User: The target is a Nudix hydrolase domain-containing protein, possibly just one domain of it, and the binder is a nanobody. What is the site like?

Target sequence: MSKEVRVGVAAVILREGRVLLGERIGSHGANTWATPGGHLELGESIEQCATRETLEETGLTVDSFEKLTFTNDIFAKEGKHYVTLFVVATCLNGEPEVTEPHKCKQWKWFELDELPEPLFLPLTNLLKDSVSLSAFI

Starting nanobody: QLQLVESGGGLVQAGGSMRLSCAASGTGRIVSMGWHRQAPGKQRELVAKIVLIVIKYDDSVKGRFTISRDNTKNTVYLQMNSLKVEDTAVYYCAAKIVENRRETYWGQGTQVTVSS

Predicted complex (target, then binder):
């Protein structure tokens, strides 16, 4: 039995030094906190995927994403494997809405060094690599 | 676990400049590093911090102070320009690690005195 490695895109949305996270339900990583995001689709850019998923999941329009890093994320219990592409943008306006209540309970803004627990695996893996990341000002 | 050592403090005249350093050693992957200060009789307050990809400054120091880091040495710097008498305080390095994000690790502090 062969399992596919999939490509996900995670949208790191910043406002005044805080990051937007949502409480996942109904899929792998249920009851964890994650950025907006989803599968990269055929023919779309990474930034287009982040913009689309952000709009679909939160109602926010964000189109200033820049590439940040990637993680290799093995969900051994669920038998899933993602390479997750992280992109980052600042969003100064608008409030997120729960547009897909079967996938997300709520959206909240968190200080980056006071994140909720538990975190979705890709975000945990991003933090483990934090010492190697370049700072954005 | 994690130990923080500040250096670079001292006496400086108003309008002058000073650079502080803070080196981290021990175990843990650092998620944030920064500087707080405590003037006599006042509460410790944030000056500047680097958290992953974000830098934050207190409004009173924006445009005068610059925080930076050397990722290869787990060292953070605070460049302080256009110093004012009001900047006189003990400056403390602070850090958080991925493995225990609820605790803040502190250095012993370094005195900065700005004279008129």
């Amino acid at each position: 039995m062969s399992k596919e490695v999939r490509v996900g895109v995670a949208a790191v949305i910043l406002r005044e030094g805080r990051v937007l996270l949502g409480e996942r339900i109904g899929s792998h990583g249920a009851n964890t906190w994650a950025t907006p995001g989803g599968h990269l689709e055929l023919g779309e850019s990474i930034e287009q995927c982040a913009t689309r998923e952000t709009l679909e999941e939160t109602g926010l329009t964000v189109d200033s994403f820049e590439k940040l890093t990637f993680t290799n994320d093995i969900f051994a219990k669920e038998g899933k494997h993602y390479v997750t592409l992280f992109v980052v943008a600042t969003c100064l306006n608008g409030e997120p809405e729960v547009t897909e209540p079967h996938k997300c309970k709520q959206w909240k803004w968190f200080e980056l060094d006071e994140l909720p627990e538990p975190l979705f695996l890709p975000l945990t893996n991003l933090l483990k690599d934090s010492v190697s990341l370049s700072a954005f000002i | 676990q994690l130990q923080l050592v500040e250096s670079g403090g001292g006496l400086v005249q108003a309008g002058g400049s000073m650079r502080l350093s803070c080196a981290a050693s021990g175990t843990g992957r650092i998620v944030s590093m920064g500087w707080h200060r405590q003037a006599p009789g006042k509460q410790r307050e944030l000056v500047a911090k680097i958290v992953l990809i974000v830098i934050k400054y207190d409004d009173s120091v924006k445009g005068r102070f610059t925080i930076s880091r050397d990722n290869t040495k787990n060292t953070v710097y605070l460049q302080m320009n256009s110093l004012k008498v009001e900047d006189t305080a003990v400056y403390y390095c602070a850090a958080k690690i991925v493995e225990n994000r609820r605790e803040t690790y502190w250095g012993q502090g370094t005195q900065v005195t700005v004279s008129s």

Reply: It combines an acidic loop, carrying target E111, D113 and E114, with hydrophobic residues such as L68, L112 and L127, and a basic K128 on a helix. All structures and outcomes here are computed, not measured. Numbering runs sequentially along each chain, without an antibody scheme.

User: The first step is K96H in CDR3, where the lysine lies against target D113 and forms a salt bridge with E114. What happens?

Reply: The edit is predicted to impair binding. No reliable pose emerges, but a shorter, mostly neutral histidine probably cannot keep the salt bridge. The start remains the reference, meaning the best design so far.

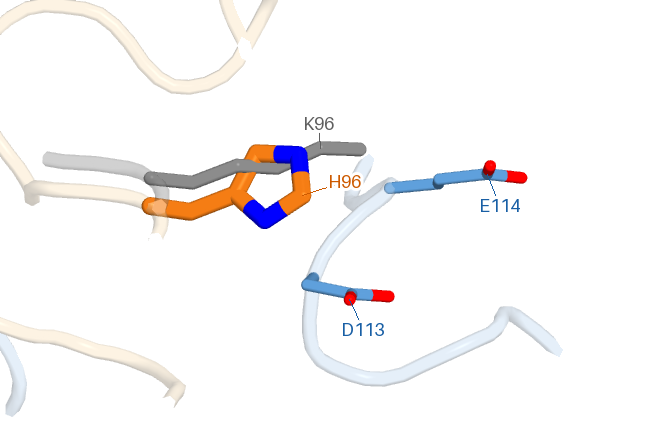
K96H beside target D113 and E114, with the old side chain gray, the new one orange and target residues blue. Dashes in these pictures mark polar contacts in a single prediction; some don't hold up in repeat predictions, and the text doesn't count them.

User: What about V31W in CDR1? The valine only grazes target L127 and S130.

Reply: Tryptophan is predicted to impair binding. The complex cannot be placed with confidence, so crowding by the large ring is only a plausible explanation.

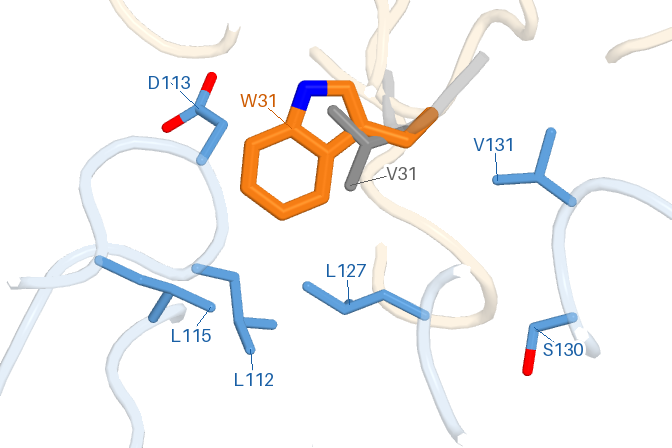
V31W near target L127, S130 and V131.

User: In CDR3, R101 forms a salt bridge with target E117 and touches L127. How does R101M fare?

Reply: It is predicted to improve binding and becomes the reference. Methionine gives up the salt bridge, keeps L127 and meets target D113, while binder I53 loses touch with target L133. A flexible, uncharged chain may fit this spot better.

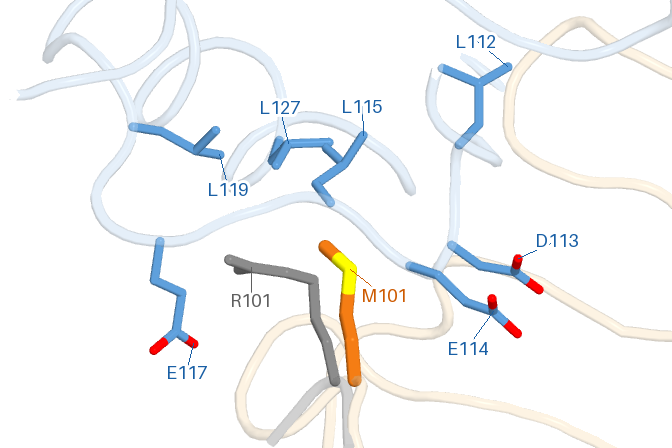
R101M with target D113, E117 and L127.

User: In this reference, R29 of CDR1 rests against target K128 and V131. What does R29P do?

Reply: Proline is predicted to improve binding, so it is carried forward. It touches only K128, but hydrogen bonds appear between binder I30 and target S130, through the backbone, and between binder N71 and target S134. It may steady the loop while removing a positive charge beside K128.

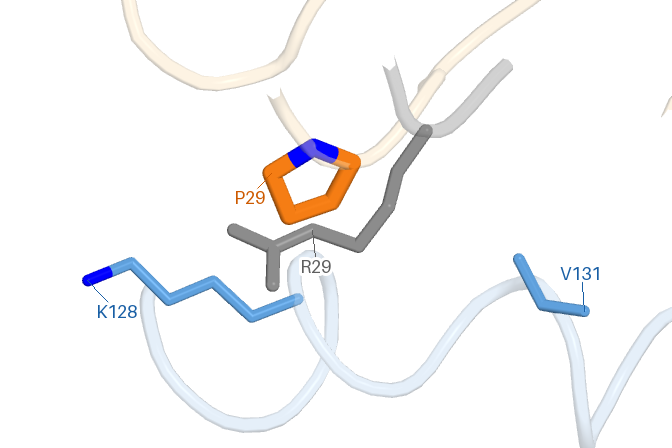
R29P beside target K128 and V131.

User: Binder M101 now contacts target D113 and L115. And M101L?

Reply: That is predicted to impair binding severely. Leucine keeps L115 but loses D113, suggesting that methionine's reach and unbranched shape matter beyond its hydrophobicity.

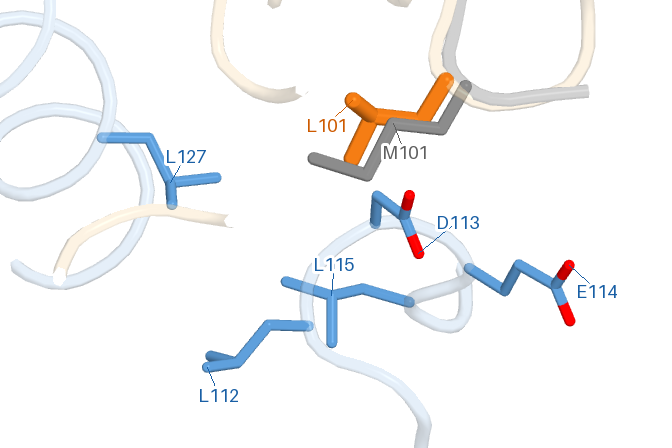
M101L with target D113 and L115.

User: I53 in CDR2 sits against target L68 and V88. How does I53L compare?

Reply: The swap is predicted to impair binding. Leucine touches the same residues, so the contacts do not explain the difference.

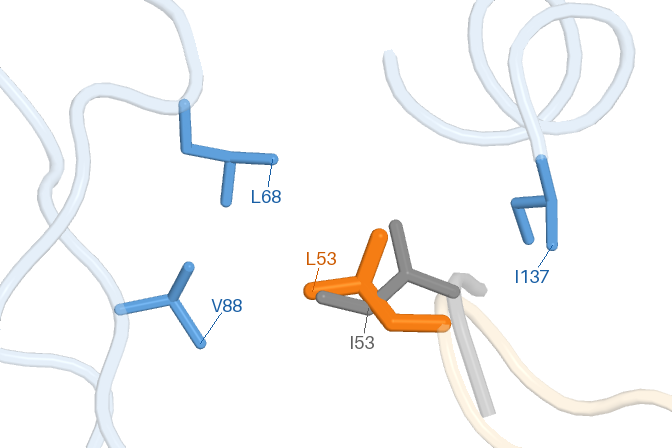
I53L near target L68, V88 and I137.

User: Also in CDR2, V51 lies against target L112 and D113. What comes of V51F?

Reply: Phenylalanine is predicted to impair binding greatly. There is no trustworthy pose, though the ring may be hard to accommodate where valine meets the target loop.

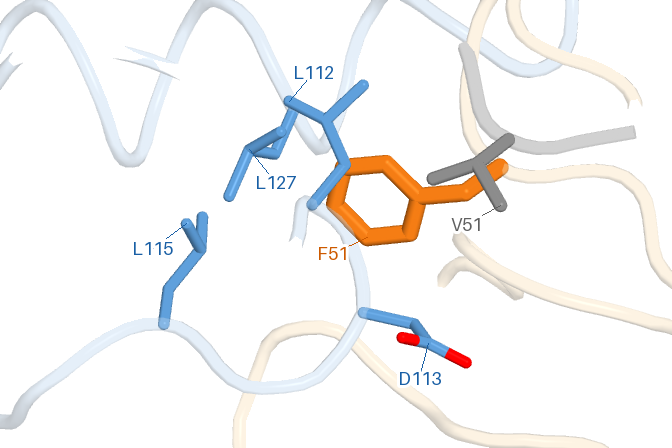
V51F beside target L112 and D113.

User: What about K96H on the current reference? The lysine touches target D113, hydrogen-bonds to its backbone and pairs with E114.

Reply: Here it is predicted to impair binding sharply, again without a dependable pose. The larger penalty could reflect having a backbone hydrogen bond to lose along with the salt bridge.

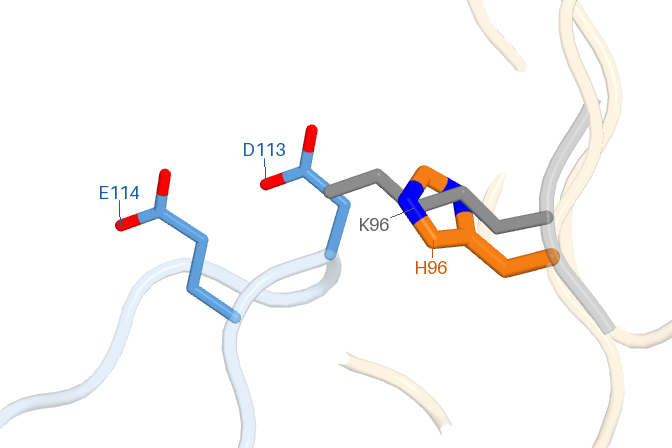
K96H with target D113 and E114.

User: V98 in CDR3 leans on target L127 and K128. What is the effect of V98D?

Reply: It is predicted to impair binding heavily, and the arrangement of the complex becomes uncertain. Putting a charge against L127 probably costs more than any attraction to K128 repays.

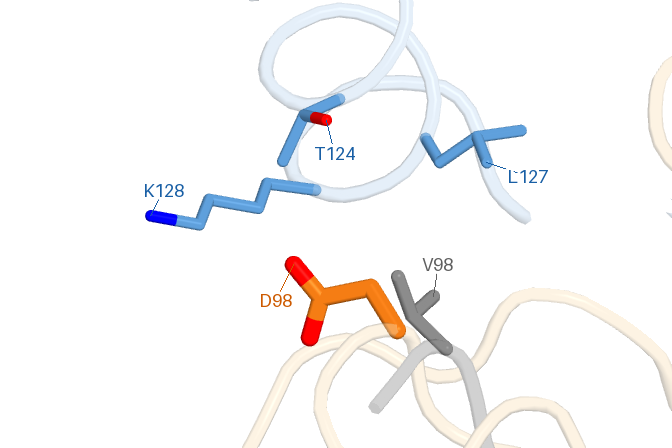
V98D near target T124, L127 and K128.

User: How about V51G, removing the side chain that meets target L112 and D113?

Reply: Glycine is predicted to impair binding markedly. No clear pose results, but lost packing and a looser backbone are both likely costs.

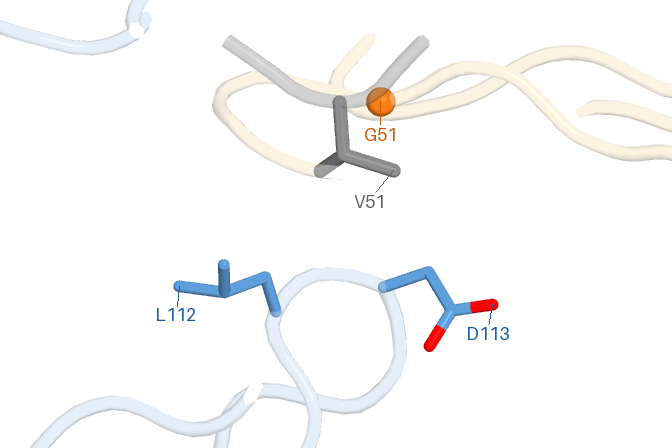
V51G beside target L112 and D113.

User: And V51K, at that same contact with target L112 and D113?

Reply: Lysine is predicted to impair binding severely, leaving no credible pose. Despite the acidic neighbors, a long, charged chain may be a poor substitute for compact packing against L112.

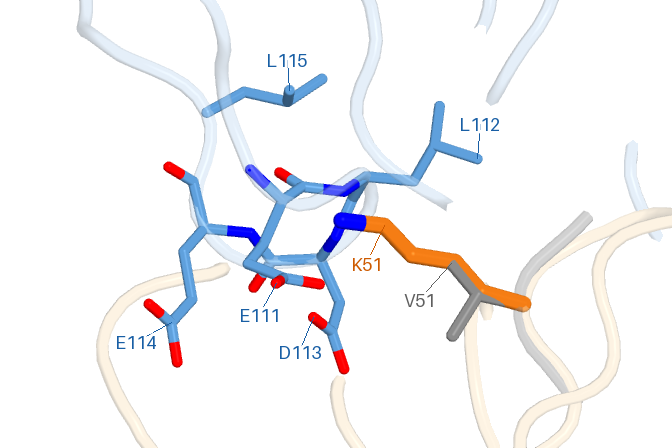
V51K laid onto the earlier design's pose, with target E111, L112, D113 and E114.

User: Next door, binder L52 touches target S130 and L133. What does L52F give?

Reply: This step is predicted to improve binding substantially and sets a new reference. Phenylalanine contacts target L112, L126 and L127, and binder E99 gains a salt bridge with target K128. The ring plausibly fills the leucine-lined patch more completely, and the new charge pair may help too.

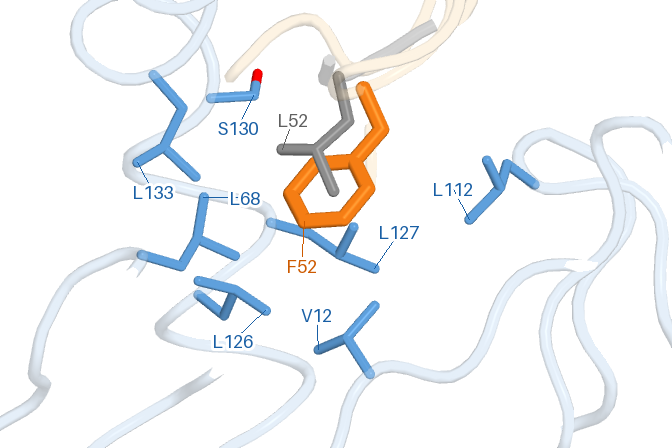
L52F among target L112, L126, L127, S130 and L133.

User: What if E99D shortens that CDR3 partner of target K128?

Reply: Predicted binding is essentially unchanged, and the reference keeps E99. Aspartate makes the same salt bridge, so either length appears to serve.

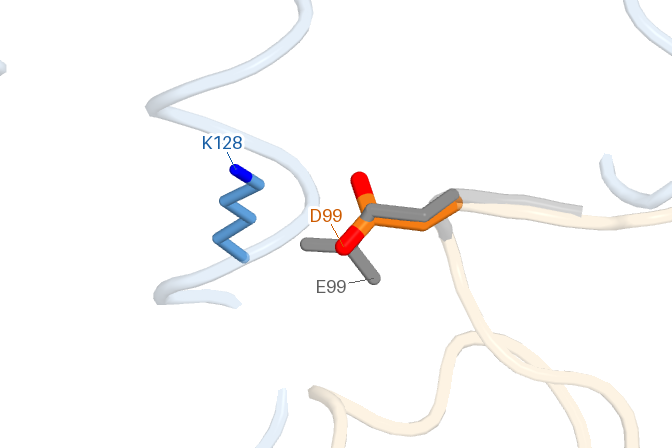
E99D beside target K128.

User: K49 in CDR2 forms a salt bridge with target D113. How does K49R do?

Reply: Arginine is predicted to impair binding strongly. The salt bridge persists, so the contacts leave this unexplained, although the broader charged group might fit less well.

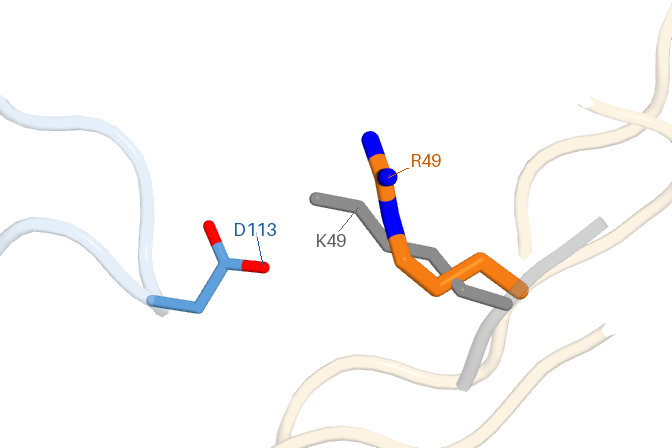
K49R beside target D113.

User: Binder V51 still rests on target L112 and D113. What happens with V51Y?

Reply: The edit is predicted to impair binding. Tyrosine keeps both contacts and hydrogen-bonds to target E111, and binder N71 gains a hydrogen bond to the backbone of target V131. However, binder K56 loses its salt bridge with E111. Taken with the other edits at position 51, this suggests that valine's size offers packing without disturbing its neighbors.

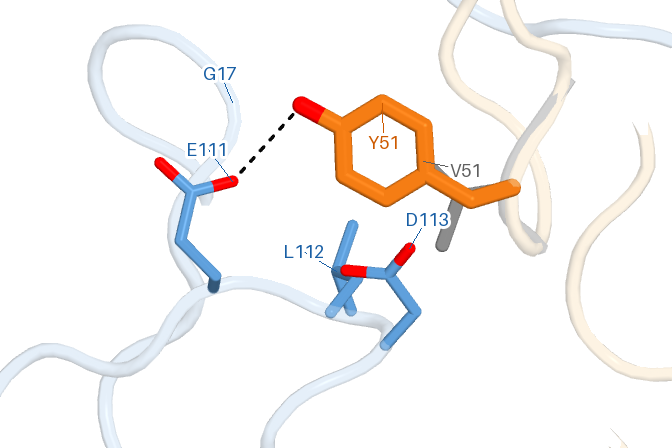
V51Y with target G17, E111, L112 and D113.

User: Which design comes out best overall?

Reply: The one carrying R29P+L52F+R101M. Together these edits are predicted to improve binding greatly over the start, and the interface is modelled with confidence.

Final nanobody: QLQLVESGGGLVQAGGSMRLSCAASGTGPIVSMGWHRQAPGKQRELVAKIVFIVIKYDDSVKGRFTISRDNTKNTVYLQMNSLKVEDTAVYYCAAKIVENMRETYWGQGTQVTVSS

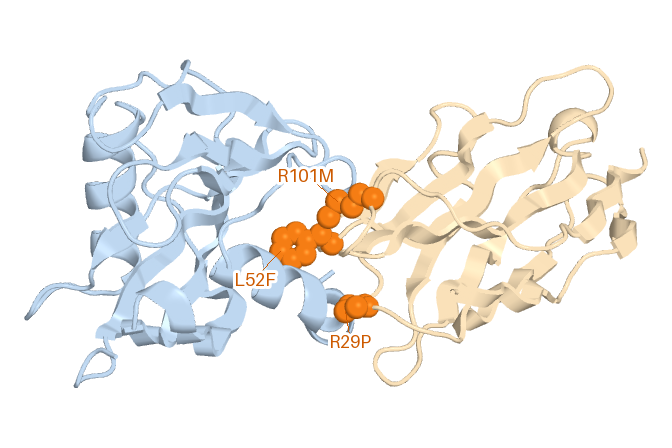
The whole final complex, with the target pale blue, the binder pale orange and side chains that differ from the start as orange spheres.

User: So what does this target want from a binder?

Reply: At the acidic loop, the predictions favor lysines: binder K49 pairs with target D113, K96 with E114, and K56 with E111. Binder S32 adds a hydrogen bond to D113, though neither S32 nor K56 is varied. Against the same loop, they favor compact valine at binder position 51 and flexible methionine at 101.

On the hydrophobic surface, they favor phenylalanine at 52 against target L112, L126 and L127, isoleucine at 53 against L68, and nonpolar valine at 98 against L127. Beside target K128, proline suits binder position 29, and either acidic residue serves at 99.

They disfavor tryptophan at 31, histidine at 96, aspartate at 98, and glycine, lysine or aromatic rings at 51. Even conservative edits need care here, since K49R, I53L and M101L preserve the general chemistry, yet each is predicted to impair binding.